# Side-chain replacements in a minibinder against a GspE N-terminal domain protein

A surface that mixes exposed nonpolar side chains with charged ones sets a binder two tasks: covering the greasy patches closely, and leaving each charge paired or in water. The site here, on a type II secretion system protein GspE N-terminal domain-containing protein from unclassified Candidatus Omnitrophota, posed both across helices, strands and loops. Every structure and binding outcome described below was predicted by computation rather than measured.

Target sequence: MVADSGIFVNKKGRLGEILLNRKMVVRKQLSRALNIQKKDKRFIGEILTTLGFVSEKDVVAALSAQCKLPYIAIDQYDIKQEVLNIIPRQIAFKYCVVPLDCVGNILSIAMSNPLDFSVLQELKQDTSCEIVPFISTRMEIDHALNNLYGGN

Starting 94-residue binder: GLEISEELKEKVKKIIDFLFDNGILYSIHYGSPYFVPSIEDELKENGIDLKDILSKEEIEIYEKAIKLEEKGDPEEVKKAYQRLLIDIFRKAYQ

In silico complex, binder last:
């Protein structure tokens, strides 16, 4: 198995099937969320959470296993100002990502869905960095964005 | 900067696989992103030396985390291990 851009992601796994196999949802619940997703372009994990069928913790655990990427508690990581400057506020809010650290041209970020490869590709183009994604809940990302970029 | 040889890349992959295969450090059920006990002894028992892939600066972070764990400062331990984990996963891209 070859990691895409060094990311250890299992491309054959689907989050819904992982949640079913872990008995975190039943097929009826997943089917309802998938029907909603046809008209609502949100990440399926967010839809399932909003419906109350899974917790954010369950989604994070499933994504971590699927992608072999760790969960990061953003508020427990000291993010330097020069790292924040790599992703302008407009871009960070647009993609719902938080830059964590940068060493050389490798930029580590937090995002709620590391399977969103289009966001990863656009960030690579916008920053000229190799992107290493880590997993945080959507709530943690929203709070971090407001605290780090919007706290004027 | 640290250049990733094929040998170093293989060691990094083994460490990442060990962490996930043994369920280490990723349950948010404890309110922490990391399993608290030191993993160095478990890795060495399996023939994996974490320090083989760490820079001098990263070794200092790791040794600080061990001392913080011994002192029972759980918030600072979480911060130190989180920094180390980001450093390890970054090496998979080098």
């Amino acid at each position: 198995m070859v990691a895409d851009s060094g990311i250890f992601v299992n491309k054959k796994g689907r989050l819904g099937e992982i949640l079913l196999n872990r008995k975190m949802v039943v097929r009826k619940q997943l089917s309802r969320a998938l029907n909603i997703q046809k008209k609502d372009k949100r990440f399926i994990g967010e839809i399932l959470t909003t419906l109350g069928f899974v917790s954010e913790k369950d989604v994070v655990a499933a994504l971590s296993a699927q992608c072999k990427l760790p969960y990061i508690a953003i508020d427990q990581y000291d993010i330097k100002q020069e790292v924040l400057n790599i992703i302008p506020r407009q871009i960070a809010f647009k993609y719902c990502v938080v830059p964590l650290d940068c060493v050389g041209n490798i930029l580590s970020i937090a995002m709620s869905n590391p399977l969103d490869f289009s966001v990863l590709q656009e960030l690579k183009q916008d920053t000229s960095c190799e992107i290493v994604p880590f997993i945080s809940t959507r709530m943690e990302i929203d709070h971090a964005l407001n605290n780090l970029y919007g706290g004027n | 900067g640290l250049e990733i040889s094929e040998e170093l890349k293989e060691k990094v992959k083994k460490i990442i696989d060990f962490l996930f295969d043994n369920g280490i450090l990723y349950s948010i059920h404890y309110g922490s992103p990391y399993f608290v006990p030191s993993i160095e002894d478990e890795l060495k028992e399996n023939g994996i030396d974490l320090k083989d892939i760490l820079s001098k600066e990263e070794i200092e972070i790791y040794e600080k985390a061990i001392k913080l764990e011994e002192k029972g400062d759980p918030e600072e331990v979480k911060k130190a291990y989180q920094r180390l984990l980001i450093d390890i996963f970054r090496k998979a891209y080098q």

At each step, a script made replacements in the parent sequence, meaning the best design so far, and the variant was ranked against that parent. Replaced residues always belong to the binder, and their contact partners to the target.

## Step 1: Phe89→Gly

Phe89, in binder helix 5, lay against target Pro70 and Phe134. With glycine there, the design ranked worse. Position 89 now only grazed these residues and Val132, which suggests that the ring had supplied useful nonpolar cover.

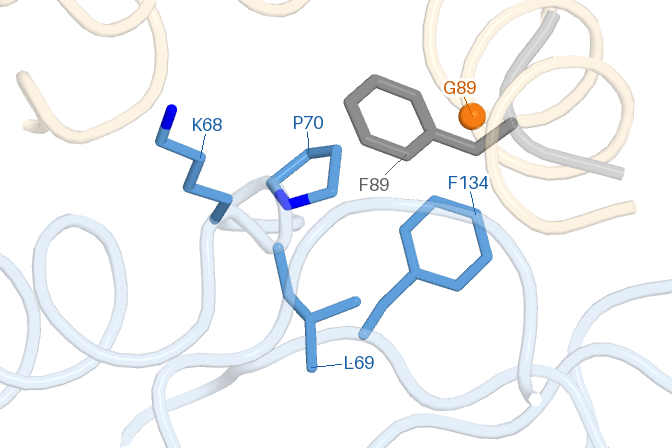
Phe89→Gly near target Pro70 and Phe134, with the old side chain gray, the new residue orange and target residues blue. Each close-up shows one of several predicted models, with close polar atoms joined by dashes; the text counts only contacts that most of the models share.

## Step 2: Arg90→Lys

Arg90 in helix 5 formed a salt bridge with target Asp101 and rested on Val103 and Ile106. The lysine variant ranked worse. It kept the salt bridge but lost both nonpolar contacts, so charge alone probably could not substitute for arginine's reach and broad, flat end.

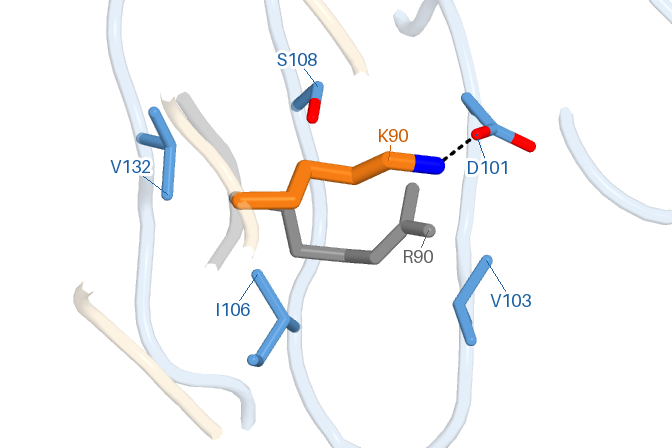
Arg90→Lys beside target Asp101, Val103 and Ile106.

## Step 3: Phe89→Tyr

This replacement added a hydroxyl to the ring covering target Pro70 and Phe134. The design ranked better and became the parent sequence. Tyr89 kept both contacts, reached Phe8 and Leu69, and hydrogen-bonded to the backbone of target Lys68. Wider packing and a satisfied polar group may both have helped in this parent.

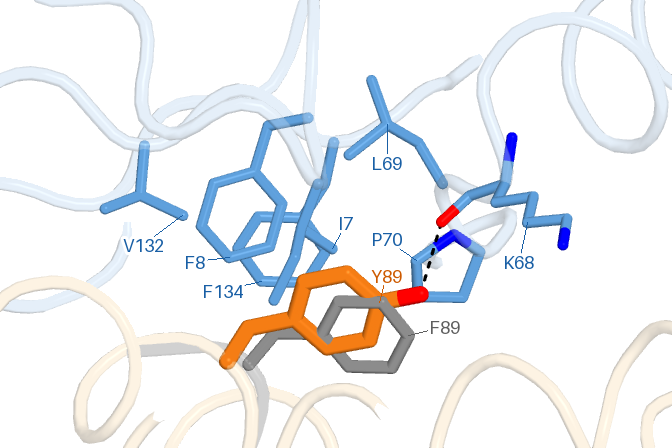
Phe89→Tyr among target Phe8, Lys68, Leu69, Pro70 and Phe134.

## Step 4: Tyr30→Phe + Leu85→Phe + Tyr93→Arg

Tyr30 in helix 2 touched target Val60 and Tyr71. In helix 5, Leu85 met Pro70, and Tyr93 met Ile106 and Val132. The combination ranked worse. Those contacts survived, Phe30 added Lys57, and Arg93 formed salt bridges with Asp4 and Glu130 while approaching target Lys124. That like charge or the bulkier Phe85 may have been costly, but neither was tested alone.

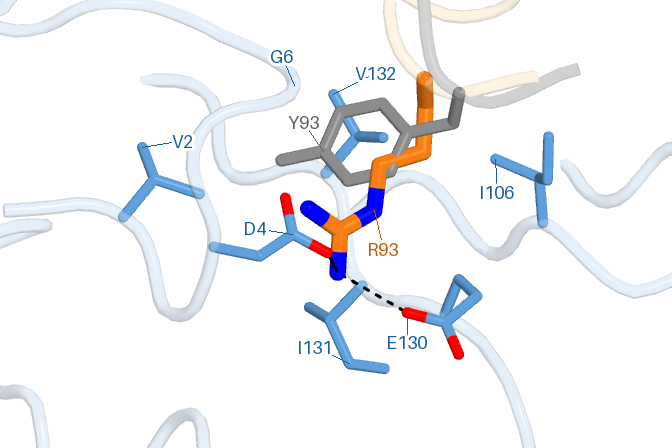
Tyr93→Arg with target Asp4, Ile106, Glu130 and Val132.

## Step 5: Ile86→Gly

Ile86 in helix 5 sat against a nonpolar cluster of target Ile72, Tyr77, Leu100 and Phe134. This variant ranked far worse, and no reliable binding arrangement emerged. Glycine probably left the cluster uncovered, and its flexibility may also have weakened the helix.

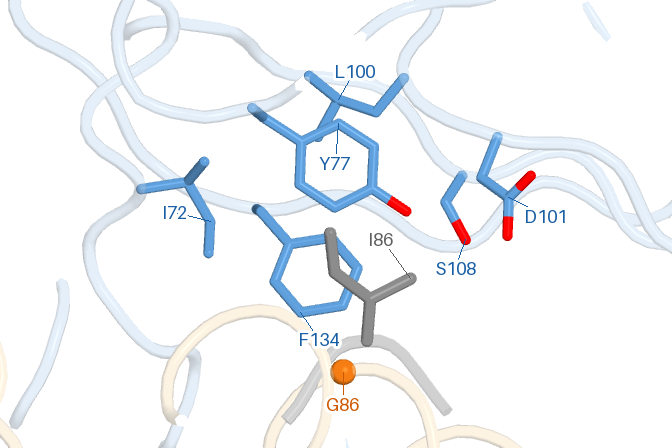
Ile86→Gly overlaid on the parent's pose, near target Ile72, Tyr77, Leu100 and Phe134.

## Step 6: Phe20→Glu

From helix 1, Phe20 covered target Lys68, Leu69 and Pro70. Glutamate ranked far worse. It paired with Lys68 but gave up the other two residues, and the salt bridge apparently could not repay the lost nonpolar packing.

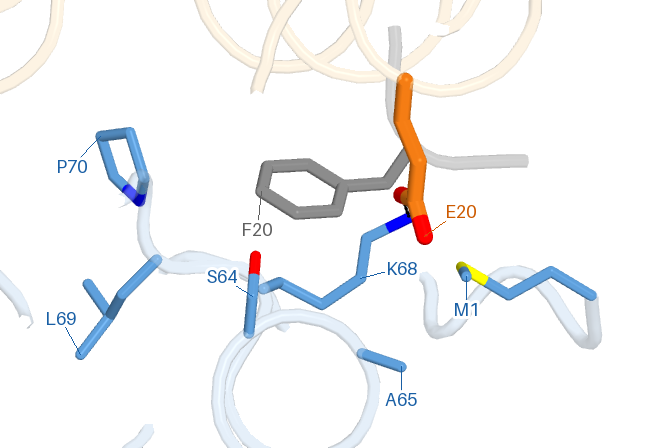
Phe20→Glu beside target Lys68, Leu69 and Pro70.

## Step 7: Phe20→Leu + Tyr30→Asn + Tyr89→Ile

Binder Phe20 and Tyr89 both engaged the target loop from Lys68 to Pro70, while Tyr30 touched Val60 and Tyr71. Together the replacements ranked far worse, and the binder could not be placed with confidence. Losing three aromatic rings plausibly removed too much packing, though their shares remained unknown.

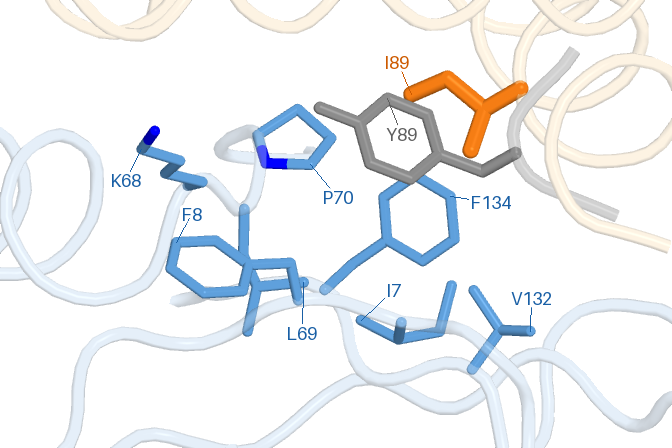
Tyr89→Ile near target Phe8, Lys68, Pro70 and Phe134.

## Step 8: Ser5→Thr + Tyr30→Phe + Ile86→Val

The binder's Ser5, in a loop, had no lasting target contact. Tyr30 met Val60 and Tyr71, and Ile86 covered the cluster around Phe134. The variant ranked better, and all three replacements were carried forward.

Phe30 added target Lys57 and Ala61, Val86 kept only Tyr77 and Phe134, and Thr5 stayed clear. Binder Lys79 also gained a salt bridge with Asp78, while Glu75 lost a hydrogen bond to Gln76. Broader packing by helix 2 may have helped, but no single replacement could be credited.

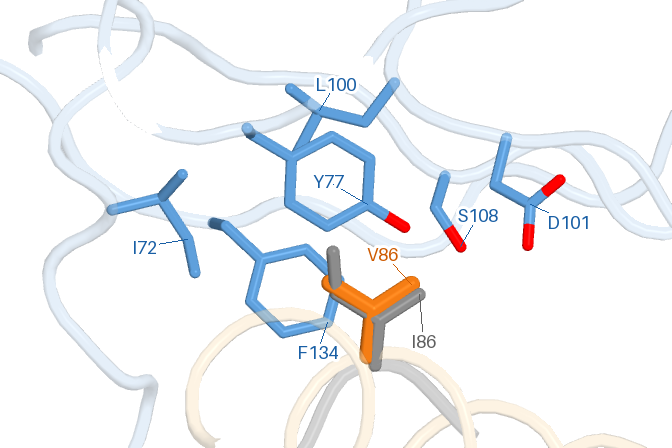
Ile86→Val facing target Ile72, Tyr77, Leu100 and Phe134.

## Step 9: Lys78→Met + Gln82→Arg + Tyr89→Met

Along helix 5, Lys78 touched target Gln76, Gln82 hydrogen-bonded to the backbone of Ala73 and Gln76, and Tyr89 held the Lys68 loop. The result ranked far worse and gave no dependable model of the complex. Arginine may have fitted poorly where glutamine met the backbone, and loss of the ring at 89 could have compounded this.

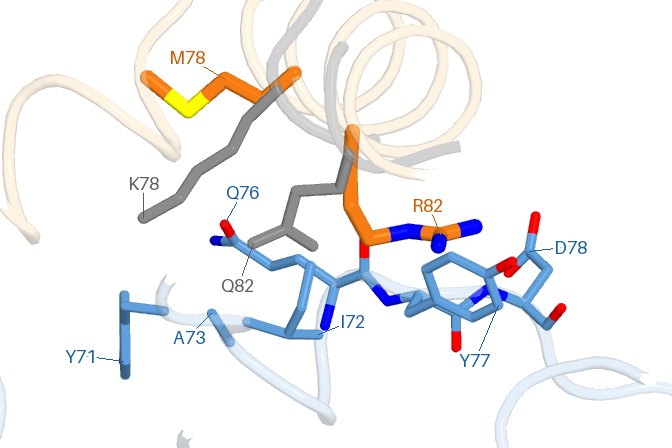
Gln82→Arg + Lys78→Met overlaid on the parent's pose, near target Ile72, Ala73 and Gln76.

## Step 10: Asp17→Glu + Glu75→Asp + Lys78→Arg

Asp17 in helix 1 paired with target Lys68, while in helix 5 Glu75 brushed Gln76 and Lys78 leaned on it. The ranking was essentially unchanged, so the parent stayed. Asp75 and Arg78 both hydrogen-bonded to Gln76, but the salt bridges from binder positions 17 and 79 disappeared. These polar gains and losses may have cancelled.

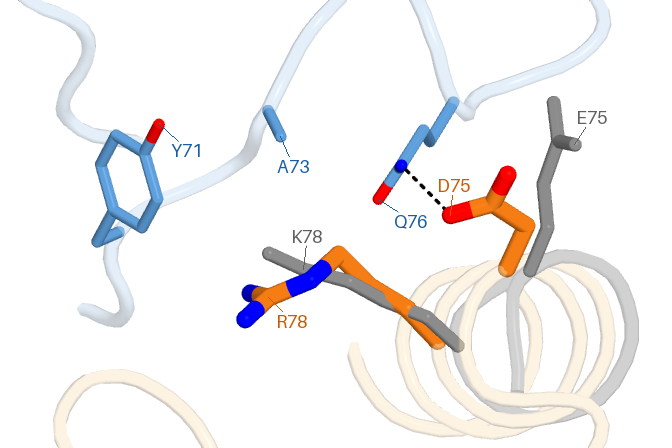
Lys78→Arg + Glu75→Asp around target Gln76.

## Step 11: Ala92→Leu

Ala92, near the end of helix 5, touched target Ile7. Leucine ranked better and was retained. It lay against Phe8 instead, and binder Leu85 gained contact with Pro70, although Lys79 lost its salt bridge. A larger, helix-friendly side chain plausibly covered this nonpolar loop more fully.

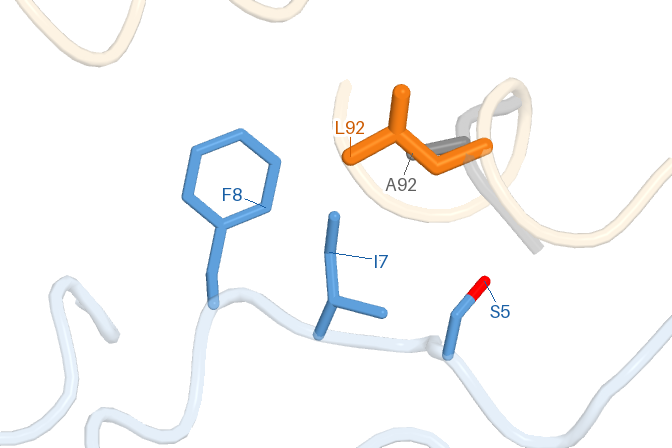
Ala92→Leu beside target Ile7 and Phe8.

## Step 12: Leu25→Met + His29→Met + Leu68→Ala

His29 in helix 2 touched target Tyr71, whereas the binder's Leu25 (helix 2) and Leu68 (helix 4) made no consistent contact. This set ranked better and entered the parent sequence. Met25 reached Pro70, which binder Phe20 released, and Met29 spanned Ser64, Pro70 and Tyr71. Ala68 remained off the interface. The flexible methionines probably moulded to the target loop, though no replacement was isolated.

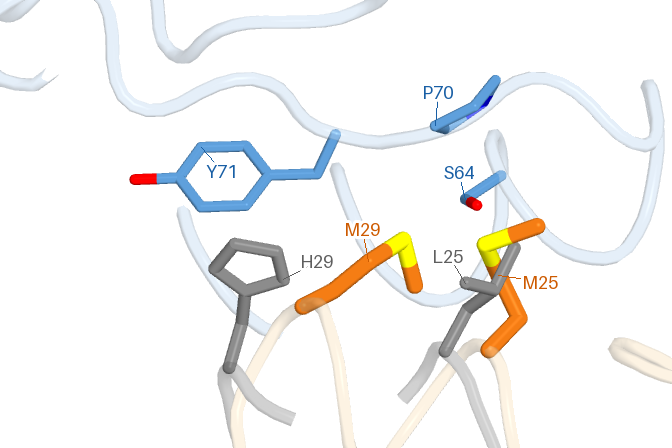
His29→Met + Leu25→Met with target Ser64, Pro70 and Tyr71.

## Step 13: Lys13→Met + Ile48→Leu + Tyr89→Phe

Lys13 in helix 1 rested on target Phe8, loop residue Ile48 had no regular partner, and Tyr89 bonded to the Lys68 backbone. The variant ranked about the same and was not adopted. Met13 only skimmed Phe8, and Phe89 lost the hydrogen bond but still covered Leu69, Pro70 and Phe134. The hydroxyl seemed dispensable here, unless the other replacements offset its loss.

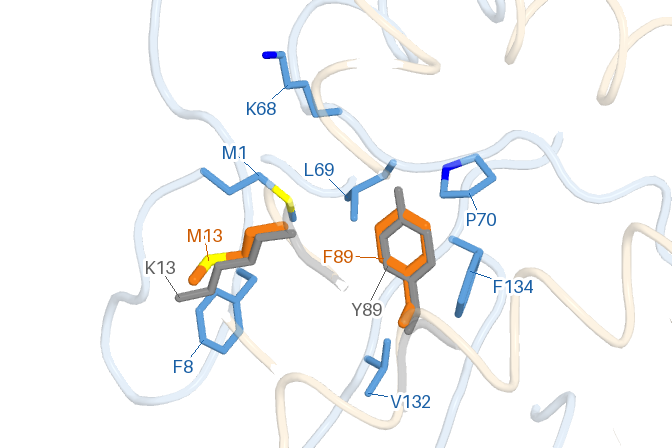
Tyr89→Phe + Lys13→Met near target Phe8, Lys68, Pro70 and Phe134.

## Step 14: Lys13→Met + Tyr26→Phe + Asp87→Phe

Lys13 touched target Phe8, Tyr26 in helix 2 grazed Ala61, and Asp87 in helix 5 sat near the similarly charged Asp101. The design ranked worse. Phe26 met Ala65 and Phe87 removed the like-charge pairing, but Met13 left Phe8 and binder Arg90 lost its salt bridge with Asp101. Those losses may have outweighed any relief of repulsion.

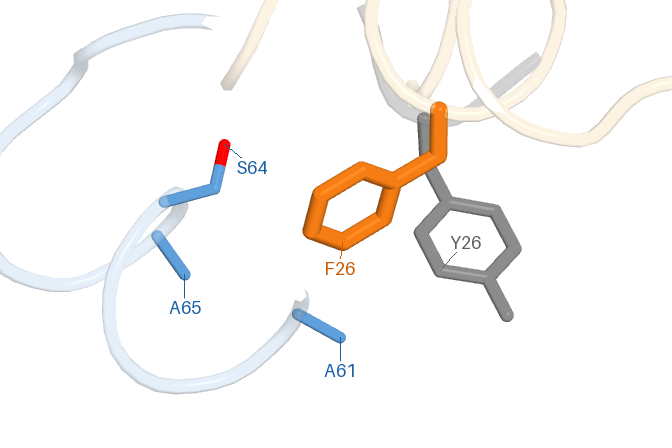
Tyr26→Phe beside target Ala61, Ser64 and Ala65.

## Step 15: Lys13→Pro + Phe30→Met + Val86→Gly

In the parent, Lys13 met target Phe8, Phe30 met Ala61 and Tyr71, and Val86 met Tyr77 and Phe134. The variant ranked far worse, with its placement uncertain. Glycine at 86 had been damaging alone in step 5 and was a likely cause, while proline may have disrupted helix 1.

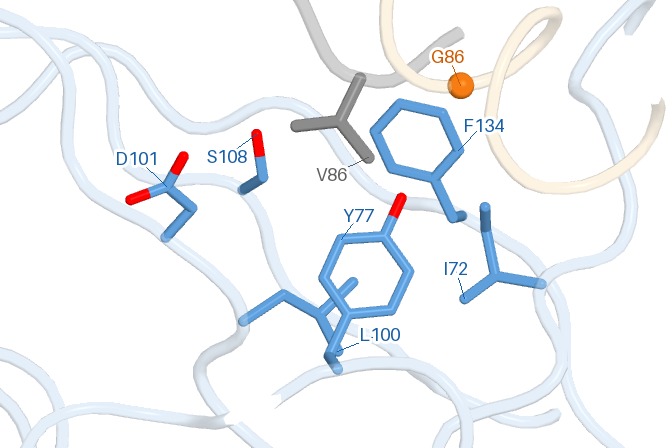
Val86→Gly facing target Tyr77 and Phe134.

## Step 16: Lys13→His + Phe20→Trp + Arg90→Tyr

Lys13 contacted target Phe8, Phe20 covered Ser64, Ala65, Lys68 and Leu69, and Arg90 paired with Asp101. These replacements ranked worse. Yet His13 added Ile7, Trp20 added Pro70, and Tyr90 hydrogen-bonded to Ser108 and the backbone of Asp101 and Cys102. The added contacts did not explain the decline, but the lost salt bridge might have contributed.

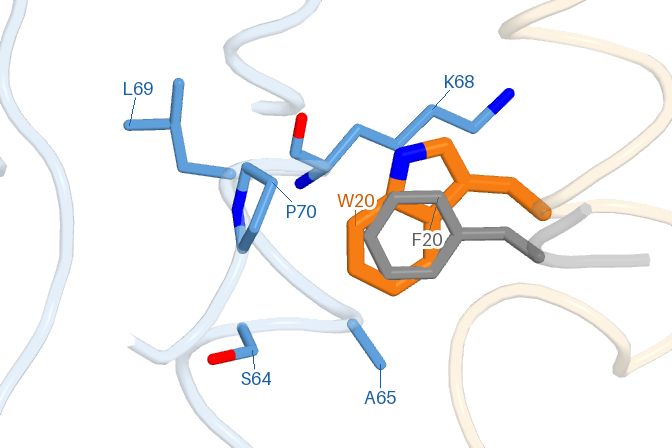
Phe20→Trp with target Ser64, Ala65, Lys68, Leu69 and Pro70.

## Step 17: Asp21→Glu + Glu75→Tyr + Lys79→Arg

Asp21 in helix 1 paired with target Lys68, Glu75 lightly touched Gln76, and Lys79 in helix 5 paired with Asp78. The variant ranked level with the parent, which was kept. Both salt bridges vanished, while Tyr75 and Arg79 lay against Gln76. The bridges may have been worth little, or new packing may have compensated.

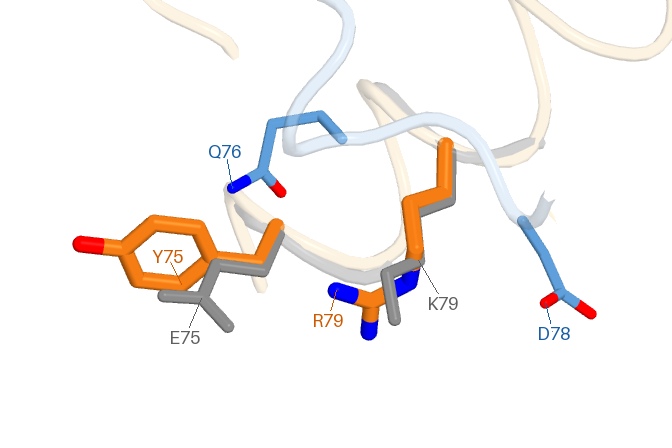
Lys79→Arg + Glu75→Tyr near target Gln76 and Asp78.

## Step 18: Asp87→Thr + Tyr89→Asn + Tyr93→Ala

Asp87 lay near target Asp101, and Tyr89 covered Leu69, Pro70 and Phe134. Tyr93 touched Ile7, Ile106 and Val132 and bonded to the Gly6 backbone. This combination ranked worse. Thr87 had no stable partner, Asn89 kept only Phe134, and Ala93 kept only Ile106. Losing both rings and their backbone hydrogen bonds was the likely cost.

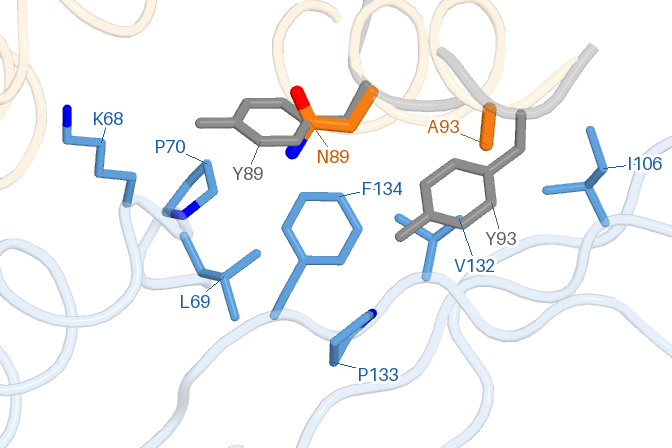
Tyr93→Ala + Tyr89→Asn among target Pro70, Ile106, Val132 and Phe134.

## The resulting design

The best design came from step 12 and ranked far better than the start, with a confidently predicted interface. It carried Ser5→Thr + Leu25→Met + His29→Met + Tyr30→Phe + Leu68→Ala + Ile86→Val + Phe89→Tyr + Ala92→Leu. Leu92 was not among its steady contacts, leaving the explanation for step 11 tentative.

Final sequence: GLEITEELKEKVKKIIDFLFDNGIMYSIMFGSPYFVPSIEDELKENGIDLKDILSKEEIEIYEKAIKAEEKGDPEEVKKAYQRLLVDIYRKLYQ

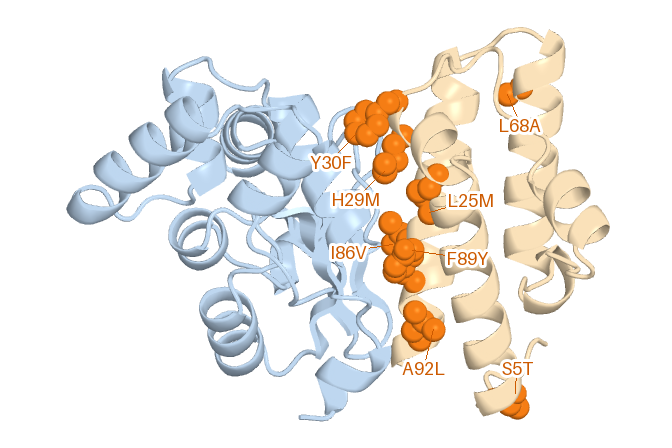
The whole final complex, with the target pale blue, the binder pale orange and side chains that differ from the start as orange spheres.

## What the target wants from a binder

The predictions favored nonpolar cover of the target's Lys68 to Tyr71 loop and the patch around Phe134. On binder helix 5, that meant valine or isoleucine at 86 and an aromatic ring at 89, where tyrosine beat phenylalanine in the only direct comparison. Arginine at 90 combined pairing with target Asp101 and packing against Val103 and Ile106. On helix 1, phenylalanine at 20 was strongly preferred to glutamate.

Leucine was favored over alanine at 92. Evidence from combined replacements also supported methionines at 25 and 29, phenylalanine at 30, and keeping Gln82 and Tyr93, which both bonded to the target backbone.

The predictions disfavored glycine at 86 or 89, lysine at 90, and removing several aromatic rings together. Rearranging polar contacts around target Gln76 and Asp78 made little difference, and new salt bridges or hydrogen bonds were no dependable substitute for well-fitted nonpolar packing.